The target is the FZ domain of rat muscle, skeletal receptor tyrosine protein kinase: ESKGYCAQYRGEVCDAVLVKDSLVFFNTSYPDPEEAQELLIHTAWNELKAVSPLCRPAAEALLCNHLFQECSPGVLPTPMPICREYCLAVKELFCAKEWLAMEGKTHRGLYRSGMHFLPVPECSKLPSMHQDPTACTRL

The starting design is a 91-residue minibinder: MDLKKIAKKYFGLTEKEADILMENEAIKKLERAIDKGDDEKTFKLAKKFHEFIKIEVRKFRGKDPEYLSLLRKIKKFLEFLVEEFKKKTGN

Structure prediction before any mutation:
Amino acid sequence: ESKGYCAQYRGEVCDAVLVKDSLVFFNTSYPDPEEAQELLIHTAWNELKAVSPLCRPAAEALLCNHLFQECSPGVLPTPMPICREYCLAVKELFCAKEWLAMEGKTHRGLYRSGMHFLPVPECSKLPSMHQDPTACTRL
Amino acid sequence: MDLKKIAKKYFGLTEKEADILMENEAIKKLERAIDKGDDEKTFKLAKKFHEFIKIEVRKFRGKDPEYLSLLRKIKKFLEFLVEEFKKKTGN
């Protein structure tokens, strides 16, 4: 069970990507969620610097919305994942070559170093907008 | 069909932009499908990429004008392929 809170994004990396004034989910399983999640996206951004210009902005939009998920405030703050369809479009269309390398680096990062961790989502585990369009963020 | 030549001549991509397009693996798959005469696969791939290019154009409206310009050119290029192969497949 993930616990956290909704707040506005105040970081630097995703400022131009995320919807202004929207609430995003911060996971309190991290001691300092805002700093921890920002480090993850900062690391991912550095890995994206060399990818194709057709891929890079699509991947940036995906990863920012994956790491800073739209959040519904209330009694139980609830993150909303991105929709499977956009994840697959980035994986298979915009970034097909780049995604394979990113997946491999993620696995090696888990074994070797957090500094090489690239948190790409597993698209198949995301909800489909065609099955329930209210269960995921349509990017 | 020479996709790079078509993209440059008819859809306004520069040499650099056309190289970016042709290096994309989904576009390479499309090119291979065309080379094999697999018109149904060509139509389906072009249509799928076109659908998501339209989403991406909407997402970047008012943002990143260089990327948006490239996306719009690719959108028109994919529209051509979708229409051409719609005729060939009877879709």

The site is mostly helical and largely nonpolar. One side is formed by the target's Pro53, Leu54, Pro57, Ala58 and Ala61, and the other by its Tyr86, Ala89, Val90, Leu93 and Phe94, with Glu85, Glu92 and Lys97 supplying charge. The binder meets this surface mainly through helix 4, helped by helices 2, 3 and 5 and the loop carrying its Asn24. All structures and effects on binding described here are computed predictions, not measurements.

## Trial 1: Position 59

In this model, Lys59→Met appears to leave the binder better at binding the target. On helix 4, the lysine lies against target Tyr86 and Leu139 and hydrogen-bonds to the latter's backbone. Methionine gives up the bond but keeps both neighbours, which may suit an uncharged chain better. This design becomes the current lead.

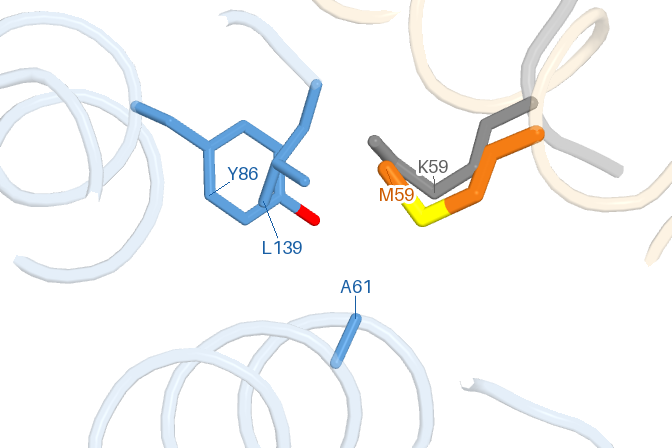
Lys59→Met, with the old side chain in gray, the new one in orange, and target Ala61, Tyr86 and Leu139 in blue. These views use one predicted model apiece and draw its polar contacts as dashes; some don't hold up in repeat predictions, and the text doesn't count them.

## Trial 2: Positions 24, 45, 48 and 49

With Asn24→Phe, Leu45→Val, Lys48→Arg and Phe49→Trp, predicted binding moves sharply downward. The binder's Asn24 hydrogen-bonds to the backbone of target Leu93 and Phe94, which a phenyl ring can only touch. On helix 4, Val45 loses a marginal contact, Trp49 no longer reaches target Phe94, and Arg48 preserves the salt bridge to target Glu92. The lost hydrogen bonds are a plausible cause, though no replacement is isolated.

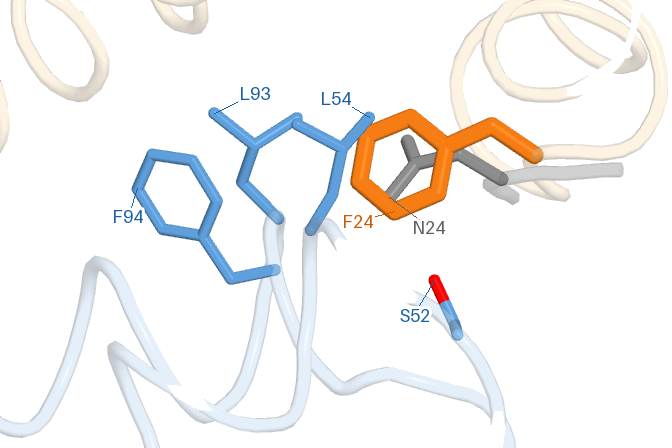
Asn24→Phe beside target Ser52, Leu54, Leu93 and Phe94.

## Trial 3: Position 26

In terms of predicted binding, Ala26→Phe is a large step backward from the current lead. Both side chains touch target Leu93 from helix 3, but with the ring present, binder Asn24 loses its bond to the backbone of target Phe94. The space probably fits a methyl group and cannot take a ring without disturbing its surroundings.

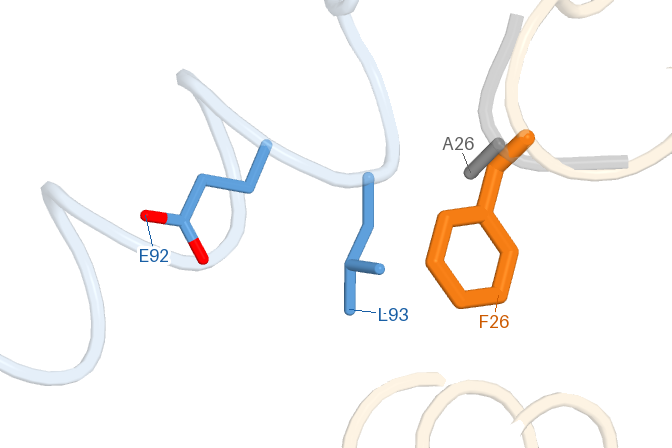
Ala26→Phe with target Glu92 and Leu93.

## Trial 4: Position 71

With Leu71→Trp, modelled binding suffers badly. The helix 5 leucine only grazes target Leu54 and Phe94, whereas tryptophan presses against both and against target Pro57. Meanwhile, binder Phe49 loses target Phe94. Crowding by the bulky indole is possible, but the contacts do not explain so large a drop.

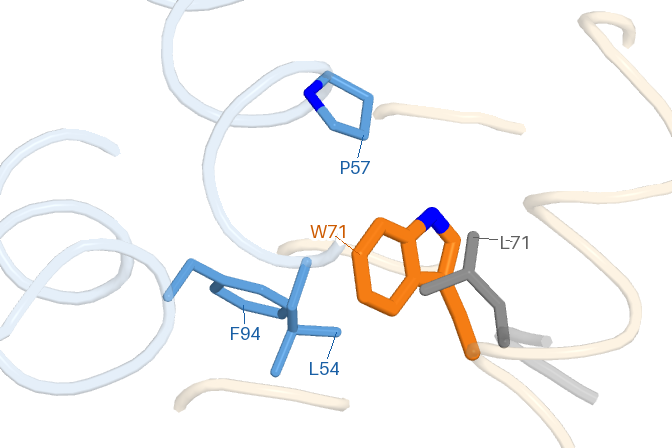
Leu71→Trp with target Leu54, Pro57 and Phe94.

## Trial 5: Position 63

The short version for Lys63→Phe: better binding is predicted. This loop lysine skims target Ala16 and Val17, while phenylalanine settles against that valine, plausibly extending the nonpolar interface. Binder Phe52 also shifts from target Glu85 to target Leu88 and Glu92. The replacement joins Met59 in the current lead.

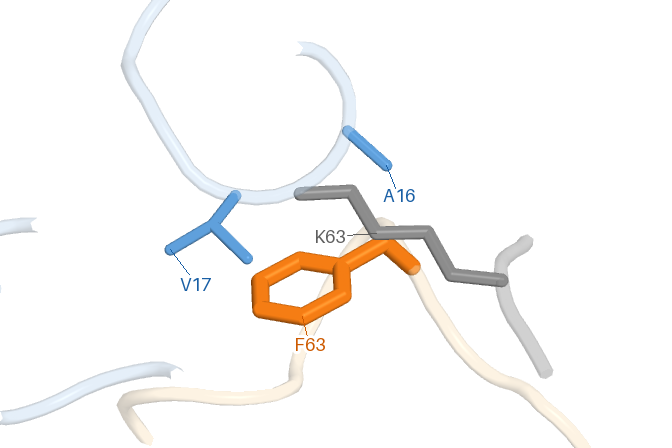
Lys63→Phe beside target Ala16 and Val17.

## Trial 6: Positions 53, 59, 63 and 91

In this model, Ile53→Val, Met59→Phe, Phe63→Asn and Asn91→Lys appear to leave the binder worse at binding the target. The shorter Val53 on helix 4 hardly reaches target Phe94, and Asn63 lets go of target Val17. Phe59 trades target Ala61 for Arg138, while the binder's terminal residue 91 makes no lasting contact either way. Thinner nonpolar packing may be responsible, but the effects cannot be separated.

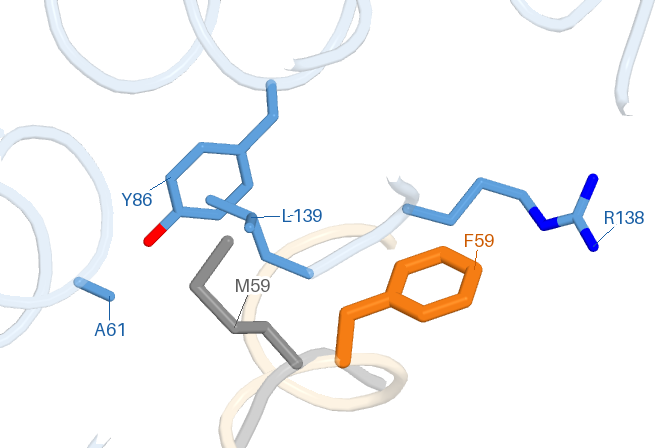
Met59→Phe with target Ala61, Tyr86, Arg138 and Leu139.

## Trial 7: Positions 52, 59, 63 and 79

With Phe52→Gln, Met59→Lys, Phe63→Lys and Glu79→Lys, predicted binding moves in neither direction. Gln52 on helix 4 stays against target Ala89 and Leu93 and hydrogen-bonds to target Glu92. The restored Lys59 and Lys63 bond to the target backbone at Leu139 and Val17 respectively, and binder position 79 stays out of contact. New polar contacts may offset lost packing. The current lead stands.

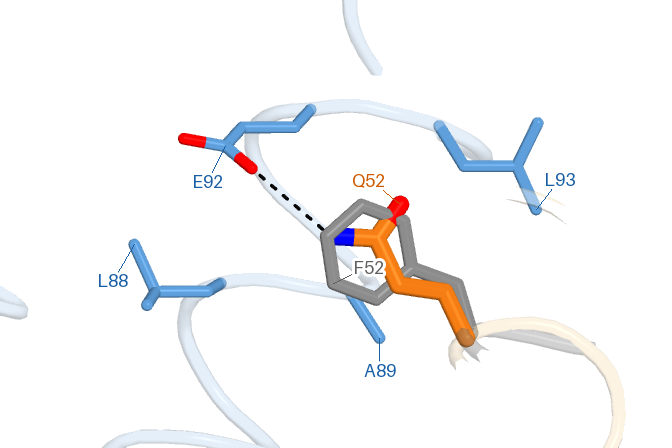
Phe52→Gln with target Leu88, Ala89, Glu92 and Leu93.

## Trial 8: Position 52

In terms of predicted binding, Phe52→Gln alone is a slight step backward from the current lead. Glutamine exchanges the ring's contacts with target Leu88 and Glu92 for hydrogen bonds, the former to the backbone, and binder Asn24 loses its bond to target Phe94. The new bonds seem not quite to repay these losses, perhaps because polar groups must shed water to pair.

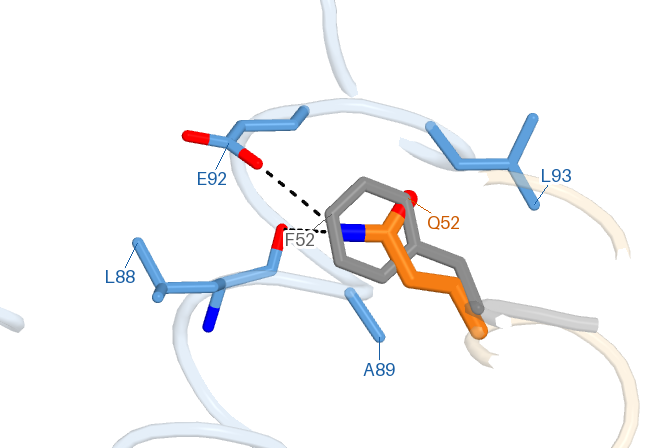
Phe52→Gln as a single replacement, beside target Leu88, Ala89, Glu92 and Leu93.

## Trial 9: Position 60

As for Phe60→Met, computed binding is essentially unaffected. The helix 4 ring rests on target Pro57, Ala58 and Ala61, while methionine only brushes the proline and Ala61. Binder Glu56 picks up target Ala58 and binder Phe63 reaches target Ala16, which may compensate. The current lead keeps Phe60.

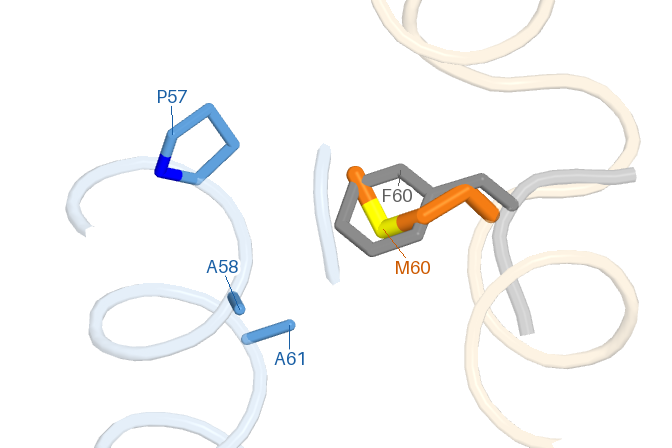
Phe60→Met with target Pro57, Ala58 and Ala61.

## Trial 10: Position 26

The short version for Ala26→Phe, now in a binder carrying Phe63: much worse binding is predicted. Alanine sits against target Leu93, but the phenylalanine variant cannot be placed reliably on the target, so there are no new contacts to interpret. The result again suggests limited room here.

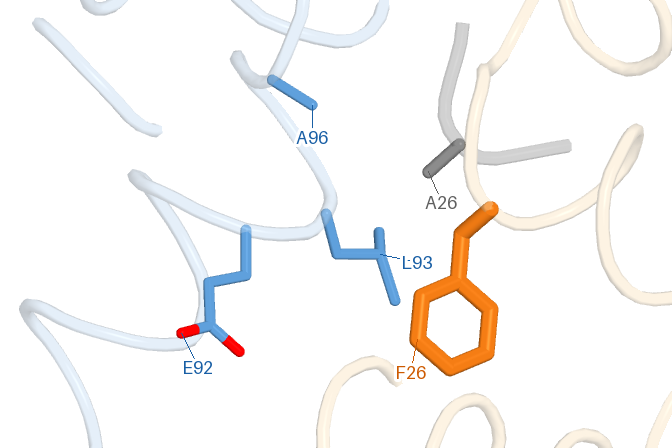
Ala26→Phe with target Glu92, Leu93 and Ala96.

## Trial 11: Position 59

In this model, Met59→His appears to leave the binder no better or worse at binding the target. Histidine retains target Ala61 and Leu139 and adds target Tyr86. However, binder Arg58 comes close to the like-charged target Arg138, and binder Asn24 loses its bond to target Phe94. These changes may cancel, and methionine stays.

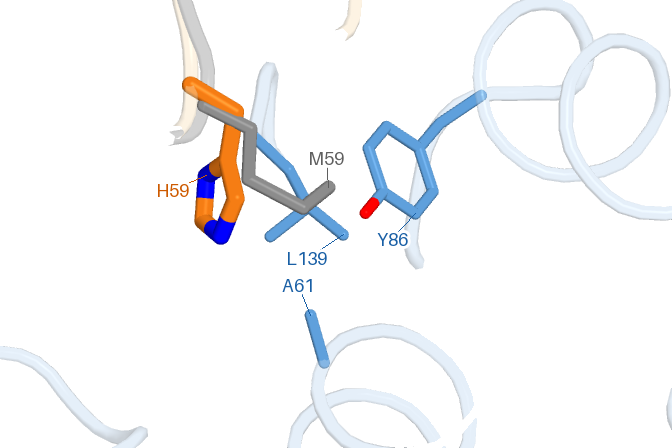
Met59→His beside target Ala61, Tyr86 and Leu139.

## Trial 12: Positions 35, 52, 56 and 63

With Asp35→Glu, Phe52→Gln, Glu56→Phe and Phe63→Lys, predicted binding moves slightly upward. On helix 4, Glu56 touches only target Phe94, whereas phenylalanine nestles among target Ala58, Tyr86, Ala89, Val90 and Phe94. Gln52 hydrogen-bonds to target Glu92 and Lys63 to the backbone of target Val17, while binder position 35 remains outside the interface.

Putting a ring in place of a carboxylate in a nonpolar pocket is the likeliest benefit, especially as Phe52→Gln alone is slightly unfavorable, but no variant isolates it. All four replacements pass into the current lead.

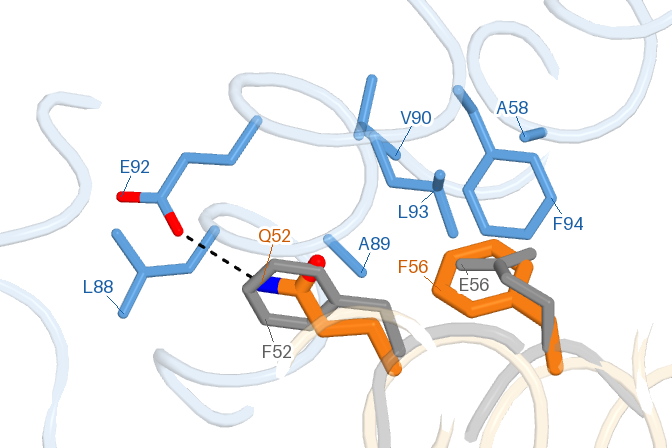
Phe52→Gln and Glu56→Phe with target Ala58, Ala89, Val90, Glu92, Leu93 and Phe94.

## Trial 13: Positions 52, 60, 70 and 71

In terms of predicted binding, Gln52→Asn, Phe60→Tyr, Leu70→Phe and Leu71→Val together are neither a gain nor a loss. Target Glu92 loses both its hydrogen bond from binder position 52 and its salt bridge with binder Lys48. The binder's Tyr60 and Val71 keep their predecessors' partners, and its Phe70 on helix 5 makes firmer contact with target Leu54, possibly balancing the losses. None is carried forward.

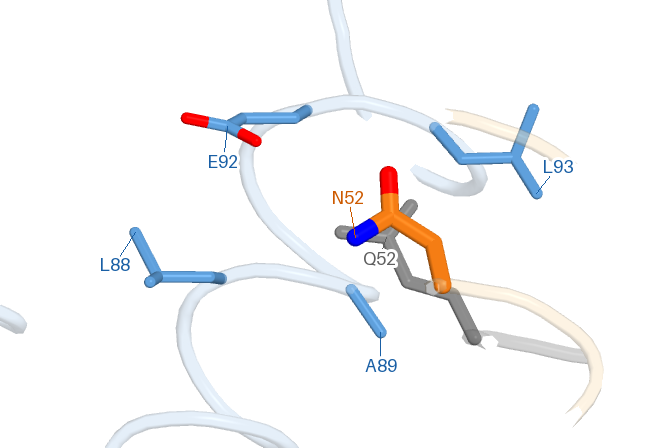
Gln52→Asn with target Leu88, Ala89, Glu92 and Leu93.

## Trial 14: Positions 25, 26, 53 and 87

With Glu25→Thr, Ala26→Phe, Ile53→Thr and Lys87→Glu, modelled binding suffers heavily. Binder position 25 moves from target Lys97 to Ala96, Thr53 largely withdraws from target Leu93 and Phe94, and binder position 87 has no stable partner. Phe26 still meets target Leu93, but binder Asn24 again loses its bond to target Phe94. Given its earlier results, Ala26→Phe is the main suspect, though the others may contribute.

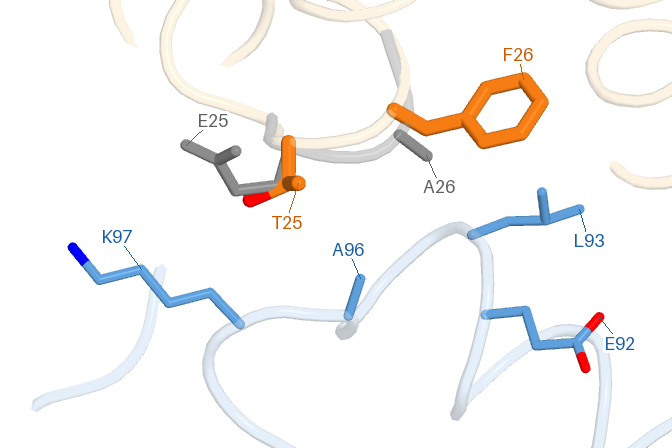
Ala26→Phe and Glu25→Thr with target Glu92, Leu93, Ala96 and Lys97.

## Trial 15: Positions 20, 24, 56 and 74

The short version for Ile20→Trp, Asn24→Tyr, Phe56→Trp and Ile74→Val: far worse binding is expected. Tyr24 hydrogen-bonds to target Ser52 and Leu54, abandoning the backbone of target Leu93 and Phe94. The binder's Trp20 on helix 2 and Val74 on helix 5 both lose target Leu54, while its Trp56 keeps the pocket contacts. The damage therefore seems to arise outside that pocket.

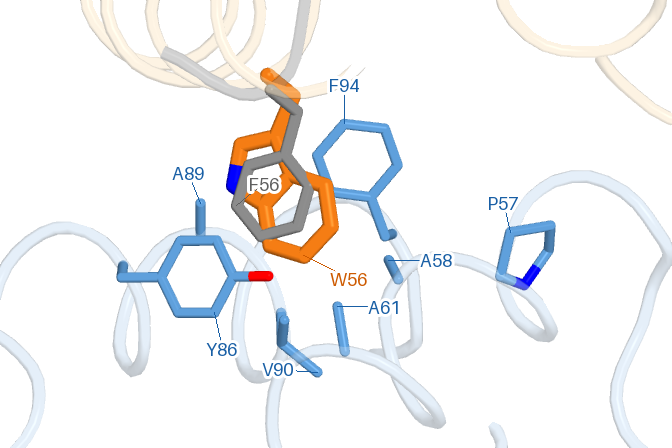
Phe56→Trp among target Ala58, Ala61, Tyr86, Ala89, Val90 and Phe94.

## Trial 16: Positions 49, 53, 55 and 67

In this model, Phe49→Leu, Ile53→Leu, Ile55→Asn and Tyr67→Arg appear to leave the binder much worse at binding the target. Both leucines keep the existing partners, while Asn55 loses target Tyr86. Tyr67 on helix 5 lies across target Leu54 and Pro57 and bonds to that leucine's backbone, but arginine retains only the proline contact. Losing this anchor may matter most, although it is not tested alone.

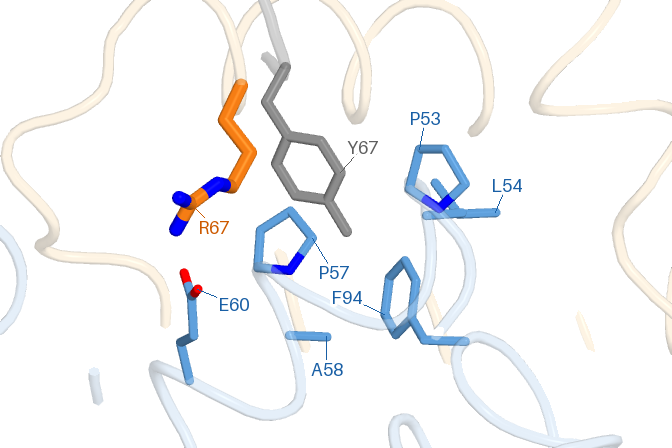
Tyr67→Arg with target Pro53, Leu54, Pro57, Ala58, Glu60 and Phe94.

## Trial 17: Position 56

With Phe56→Trp alone, predicted binding stays about level. Tryptophan trades target Ala58 and Ala89 for Ala61 and Leu62, and hydrogen-bonds to the backbone of target Tyr86. The pocket appears to accept either ring, which points to the other replacements as the cause of the drop in trial 15. The current lead keeps Phe56.

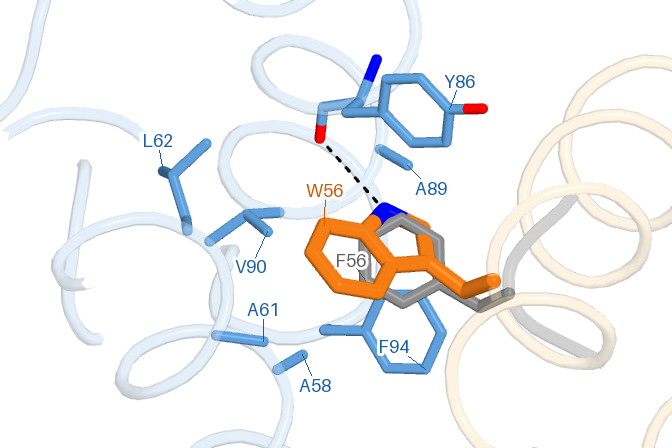
Phe56→Trp with target Ala58, Ala61, Leu62, Tyr86, Ala89, Val90 and Phe94.

## The final design

The best design overall comes from trial 12: MDLKKIAKKYFGLTEKEADILMENEAIKKLERAIEKGDDEKTFKLAKKFHEQIKIFVRMFRGKDPEYLSLLRKIKKFLEFLVEEFKKKTGN

It differs from the start by Asp35→Glu, Phe52→Gln, Glu56→Phe and Lys59→Met, with position 63 back to lysine. It is predicted to bind far better than the starting design, and its interface is modelled with confidence.

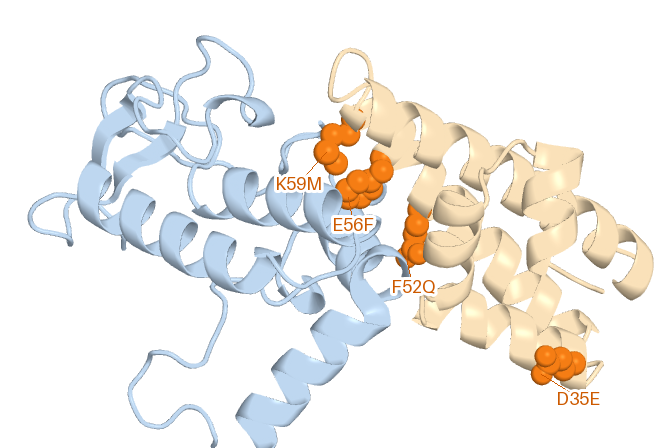
The final complex, with the target in pale blue, the binder in pale orange, and side chains that differ from the start as orange spheres.

## What this target wants

The predictions favor a largely nonpolar helix 4, with binder Phe49 and Ile53 covering the patch formed by target Leu93 and Phe94. Both designs that shorten Ile53 fare worse, though each has other replacements. Phenylalanine or tryptophan at binder position 56 suits the pocket between target Ala58, Tyr86 and Phe94, and methionine or histidine suits position 59 beside target Leu139.

They also favor keeping hydrogen bonds to the target backbone, from binder Asn24 to target Leu93 and Phe94 and from binder Tyr67 to target Leu54, with the binder's Ile20 and Ile74 flanking that leucine. This evidence comes from combined replacements, so individual contributions remain uncertain.

Other binder positions allow more choice. Position 52 accommodates a ring or an amide, and position 60 accepts methionine. At position 63, phenylalanine beats lysine as a single replacement, although the best design carries lysine.

The clearest things to avoid are phenylalanine at binder position 26 and tryptophan at position 71, each of which alone sharply lowers predicted binding. The predictions favor the original alanine and leucine there, even though tryptophan touches more of the target.